Side-chain changes in a minibinder against fibroblast growth factor 1

Fibroblast growth factor 1 is a heparin-binding signalling protein that promotes cell growth and tissue repair. The site considered here is built mostly from its beta strands, with hydrophobic and aromatic side chains bordered by lysines and arginines.

The target sequence: MAEGEITTFAALTERFNLPLGNYKKPKLLYCSNGGHFLRILPDGTVDGTRDRSDQHIQLQLSAESAGEVYIKGTETGQYLAMDTEGLLYGSQTPNEECLFLERLEENHYNTYTSKKHAEKNWFVGLKKNGSCKRGPRTHYGQKAILFLPLPVSSD

The starting binder, 65 residues long: LEALKRLLRMLARISERKKERAARAGQHMLASMHEYMMFIYFFMVSEIEKAQEEAAGGDSDDDHQ

The binder meets the target mainly through its second helix, where M38, F39, F42 and F43 lie against a patch formed by the target's Y30, L104, H108, L148, P149 and L150. Further along that helix, S46 and E47 hydrogen-bond to the target's Y30. Every structure and binding outcome described here comes from computational prediction, and none has been measured. Each step makes a mutation in the template, meaning the best design so far, and is judged against it.

The first step is E16→N, in the binder's first helix, where the glutamate hydrogen-bonds to the target's H108 and rests against it. The E16→N variant is predicted to gain affinity, and it becomes the template. The asparagine still touches H108 but makes no hydrogen bond, the binder shifts on the target, and the binder's D62 stops packing against the target's K128. A shorter, neutral side chain may sit more comfortably beside the histidine, although the contacts alone do not explain the gain.

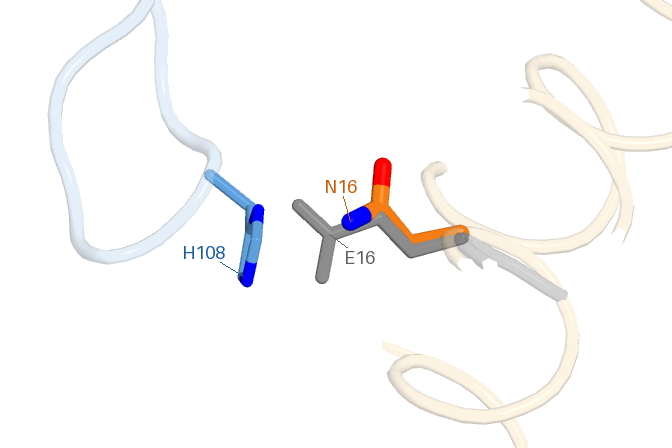
E16→N beside the target's H108, with the old binder laid onto the new pose, the old side chain in gray, the new one in orange and the target in blue. Only one of the repeated predictions is pictured each time, with dashes for its possible hydrogen bonds; the text goes by what most predictions agree on, which may be fewer bonds.

Next comes F43→I, in the second helix. The phenylalanine lies against the target's Y30 and L150. After F43→I, the binder is predicted to bind far more loosely, so the template keeps F43. The variant cannot be placed on the target with confidence, which leaves no new contacts to read. Isoleucine is hydrophobic too, but it is smaller and branches near the backbone, so it probably cannot fill the space that a flat ring occupies between those residues.

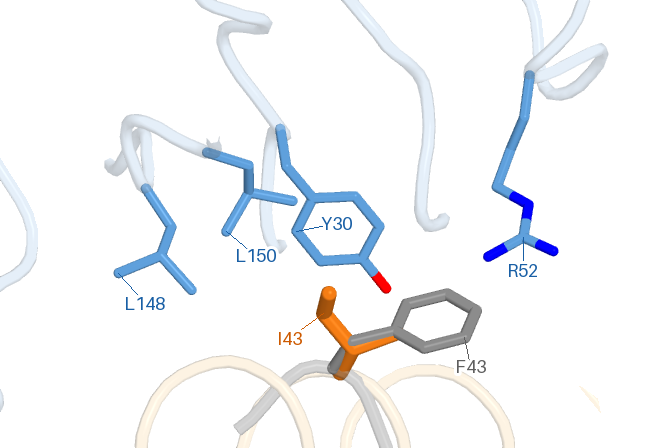
F43→I with the target's Y30, R52, L148 and L150.

E49→Y changes a second-helix glutamate that only grazes the target's K143. What this mutation produces is much weaker predicted binding, and E49 stays. No reliable bound arrangement emerges for the tyrosine variant. Losing a negative charge near a lysine may matter, or the ring may be hard to accommodate, but so faint a contact does not account for so large a loss.

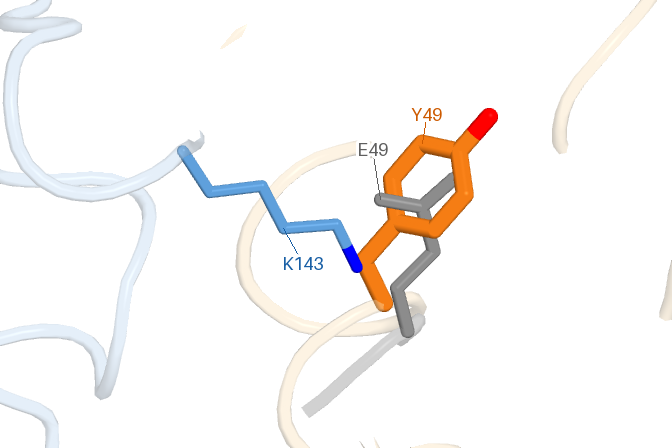
E49→Y with the target's K143.

H28→P falls at the beginning of the second helix, where the histidine has no lasting contact with the target. With the proline in place, the binder is expected to bind about as well as before, and the template is unchanged. The proline makes no lasting contact either. Proline usually disrupts a helix, but it is often tolerated in the first turn, where its missing backbone NH is not needed for helical hydrogen bonds. That may be the case here.

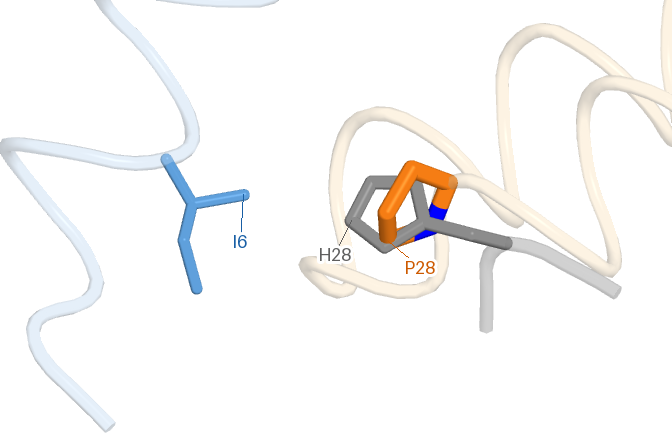
H28→P with the target's I6.

K50→R exchanges one positive side chain for another in the second helix. The binder's lysine touches the target's G34 and sits near a like charge, the target's own R50. The K50→R variant gains predicted affinity and is carried forward. The new arginine lies against the target's G34, G35 and R50, while the binder's Y36 loses a contact with the target's P151. The like charges remain close, so the benefit probably comes from fit: arginine's flat guanidinium group can spread over the backbone that glycines leave exposed.

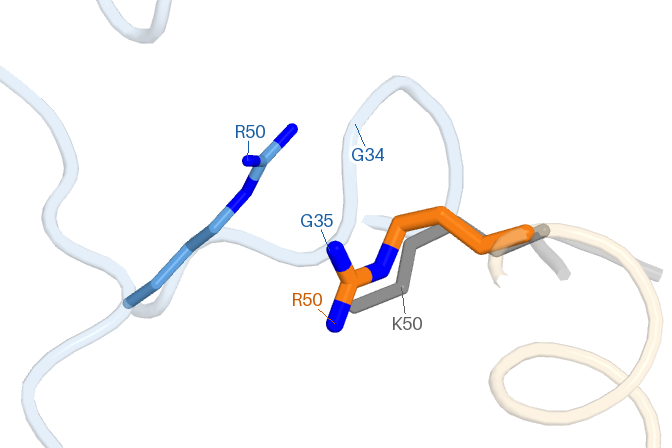
The binder's K50→R with the target's G34, G35 and R50.

F42→M alters the hydrophobic face of the second helix, where the ring presses on the target's H108 and L148. After F42→M, the binder is modelled as binding tighter, and this version becomes the template. The methionine keeps those partners and also reaches the target's Y109. The binder resettles, with its N16 against the target's H108 and its M29 and S32 against the target's Y23. Meanwhile its Y36 loses a hydrogen bond to the target's K27, and its I40 leaves the target's P151. A flexible, unbranched chain may follow this surface better than a rigid ring, though the repositioning could also contribute.

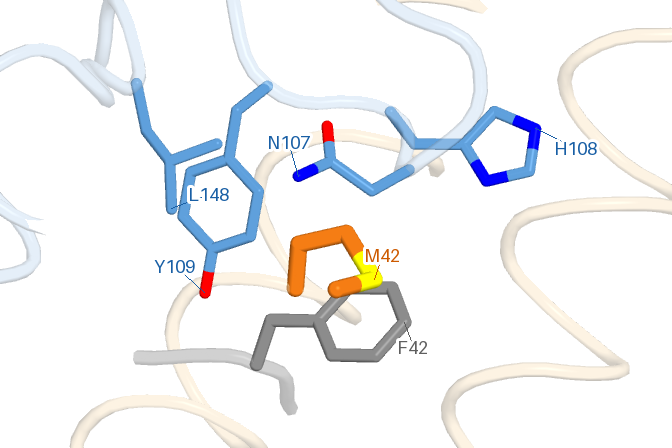
F42→M with the target's N107, H108, Y109 and L148.

K18→D reverses a charge in the first helix, at a position with no regular partner on the target. The result is essentially unaltered predicted binding, and K18 is retained. The aspartate finds no partner either. As the binder shifts, its D59 forms a salt bridge with the target's K128, and its M29 and S32 leave the target's Y23. These peripheral changes may cancel, or each may simply be worth little.

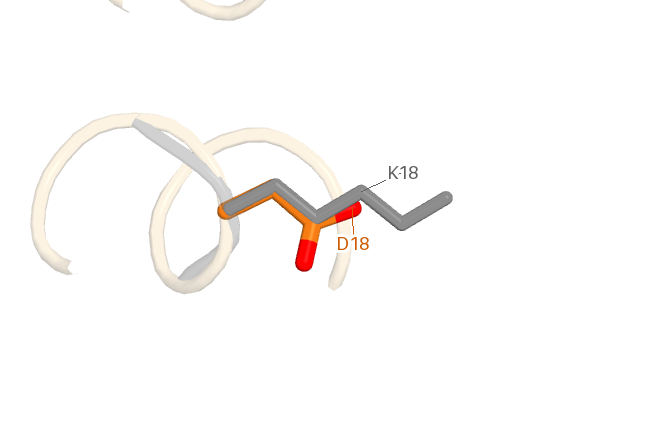
K18→D, with the old binder laid onto the new pose and no target residue near enough to draw.

Y36→W enlarges an aromatic residue in the second helix, which in the current template touches the target's P151. With tryptophan there, the binder is expected to bind about the same, so the template keeps its tyrosine. The larger ring contacts the target's L18, K27, L150 and P151. The binder also moves, bringing its M29 against the target's L20 and G21, and its M37 against the target's L12. Broader contact need not mean better predicted affinity, and extra aromatic surface seems to earn little at this position.

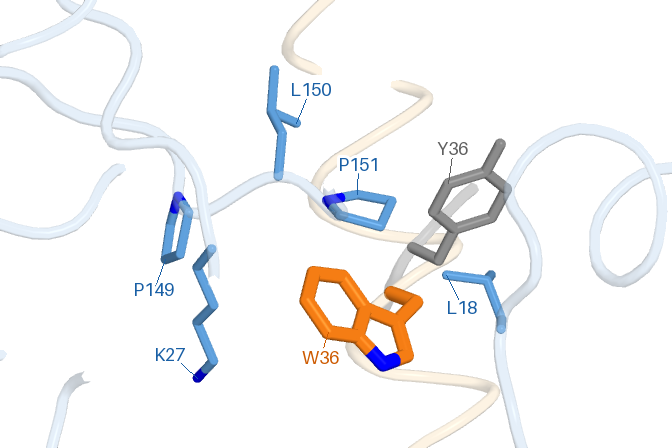
Y36→W with the target's L18, K27, P149, L150 and P151.

D62→V lies in the binder's acidic tail, where the aspartate now has no stable hold on the target. After D62→V, the binder is predicted to bind as before, and the mutation is set aside. The valine gains no hold of its own, and a shift in position takes the binder's M29 and S32 off the target's Y23. The tail is probably too mobile for this side chain to matter much.

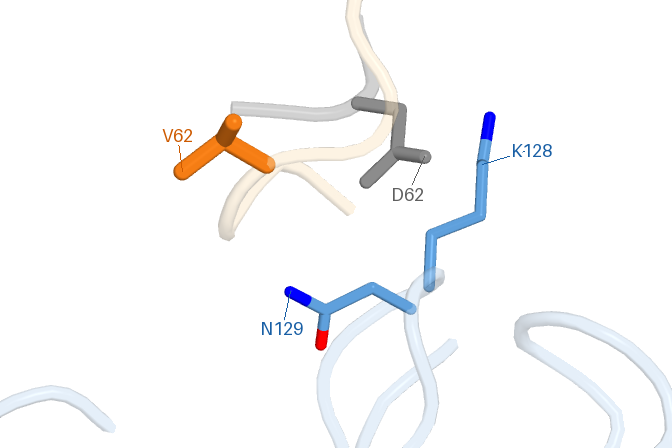
D62→V with the target's K128 and N129.

Y36→D replaces the tyrosine that rests on the target's P151 with a small acidic residue. The Y36→D variant gains affinity in the prediction and becomes the template. The aspartate still touches P151 and forms salt bridges with the target's K25 and K27. As the binder adjusts, its I40 returns to P151 and its E53 loses a salt bridge with the target's K128. Tyrosine and tryptophan fare alike here and aspartate does better, which suggests that matching the nearby lysines' charge counts for more than covering surface.

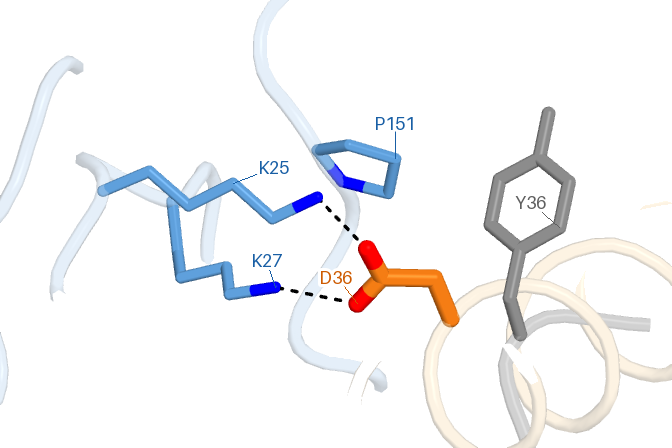
Y36→D with the target's K25, K27 and P151.

Q52→E adds a negative charge late in the second helix, where the glutamine does not consistently meet the target. Computed binding is about the same, and Q52 stays. The glutamate does not engage the target either, although its neighbour E53 regains the salt bridge with the target's K128. It appears that adding an acid does little when it has no partner of its own.

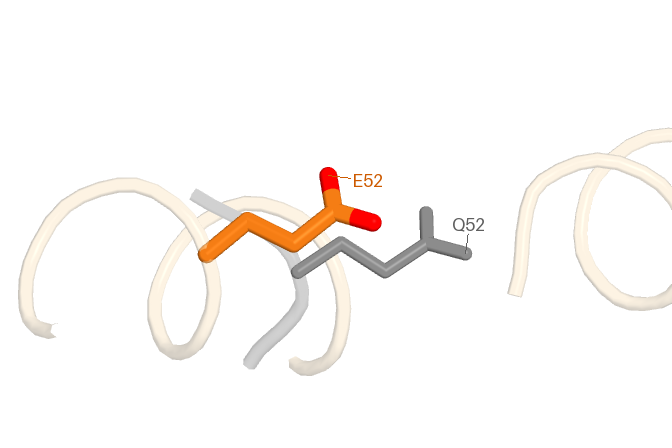
Q52→E, with no target residue near enough to draw.

Q27→E makes the same substitution in the loop between the binder's helices, again at a residue without a lasting target contact. With E27 in place, the binder is expected to bind much as the template does, and the mutation is not kept. The glutamate remains unpaired, while the binder shifts and its D36 loses the salt bridge to the target's K25. That particular bridge may therefore be dispensable.

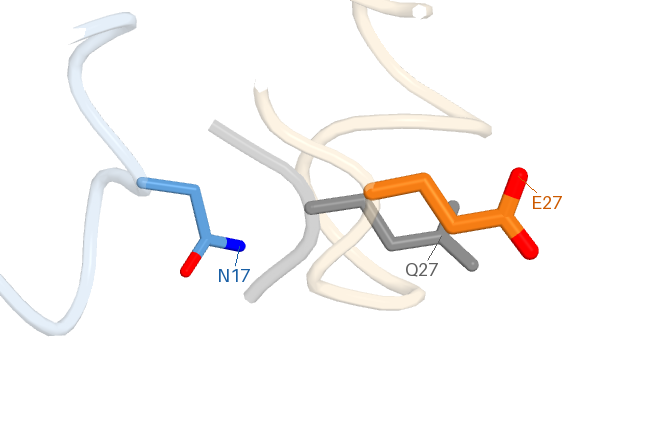
Q27→E with the target's N17.

M33→N puts a small polar residue in place of a second-helix methionine that has no settled contact with the target. After M33→N, modelled binding stays where it was, and the template keeps M33. The asparagine also makes no settled contact, so hydrophobic character at this position probably contributes little to the interface.

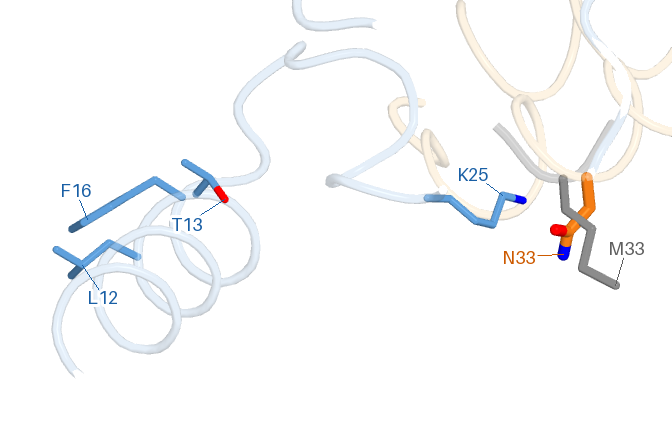
M33→N with the target's L12, T13, F16 and K25.

M37→L is a conservative change in the second helix, at a methionine that does not reliably touch the target. The M37→L variant keeps its predicted affinity and is not adopted. The leucine picks up no steady partner, and the salt bridge between the binder's D36 and the target's K25 again disappears without evident cost. Position 37 seems to lie outside the working face of the helix.

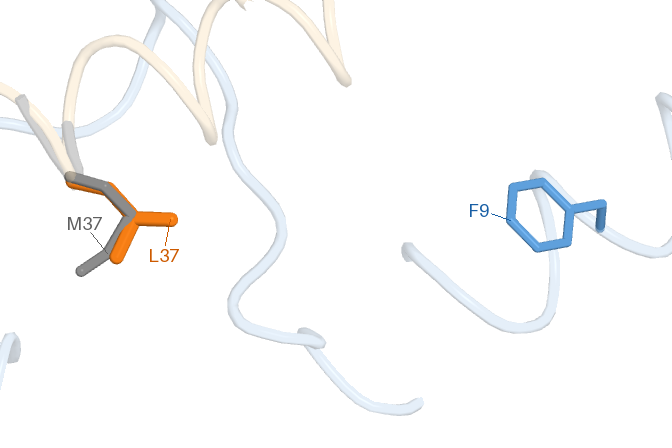
M37→L with the target's F9.

I40→M changes a second-helix residue that leans on the target's P151. What it produces is no clear change in predicted binding, so I40 remains. The binder shifts, but the methionine leans on the same proline. Unlike the methionine at position 42, it reaches no additional partner, which may be why its flexibility brings no advantage.

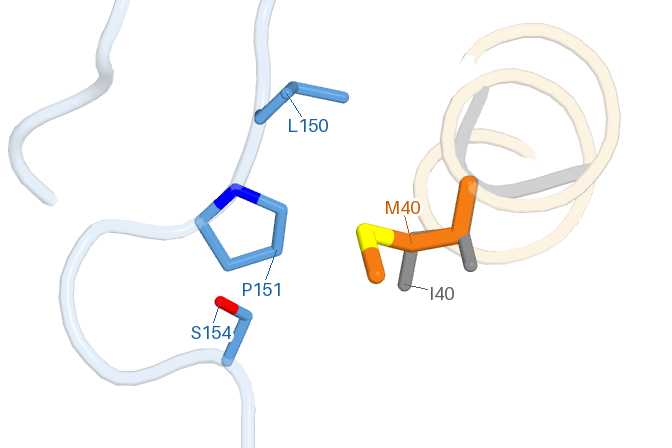
I40→M with the target's L150, P151 and S154.

D63→L swaps an acid in the tail for a hydrophobic residue, at a position that has no persistent target contact in the template. With leucine in place, the binder is predicted to bind about the same, and D63 is kept. The leucine finds nothing to settle against, consistent with a tail that adds little to the interface.

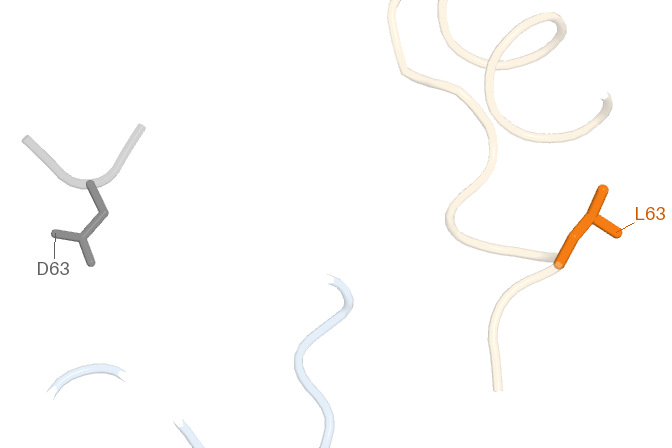
D63→L, with the old binder laid onto the new pose and no target residue near enough to draw.

The best design overall carries E16→N/Y36→D/F42→M/K50→R. It is predicted to bind far better than the starting binder, and its interface is modelled with confidence.

Its sequence: LEALKRLLRMLARISNRKKERAARAGQHMLASMHEDMMFIYMFMVSEIERAQEEAAGGDSDDDHQ

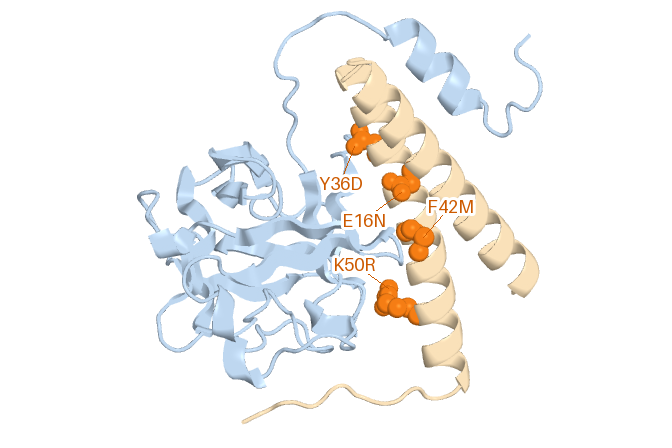
The whole final complex, with the target in pale blue, the binder in pale orange and the side chains that differ from the start as orange spheres.

The predictions favor a helix that lays hydrophobic side chains across the target's strands. The binder's M38 covers the target's L104 and H108, and its F39 covers the target's L104, N110, L148 and P149, while its S46 and E47 hydrogen-bond to the target's Y30. None of these is varied, so their importance is inferred from their contacts. Binder position 43 favors phenylalanine over isoleucine against the target's Y30 and L150, whereas position 42 favors a flexible methionine over phenylalanine against the target's H108, Y109 and L148. Neighbouring positions can thus call for quite different shapes.

Around that core, the predictions favor a small acid at binder position 36, facing the target's K25 and K27, an arginine at position 50, lying over the target's G34 and G35, and an asparagine at position 16, beside the target's H108. The changes to avoid are trading the binder's F43 ring for a smaller branched chain and replacing its E49 with tyrosine, both of which carry large predicted losses. A bigger ring at position 36, a methionine at position 40 and the mutations tried at positions with no lasting target contact all leave predicted binding about where it was.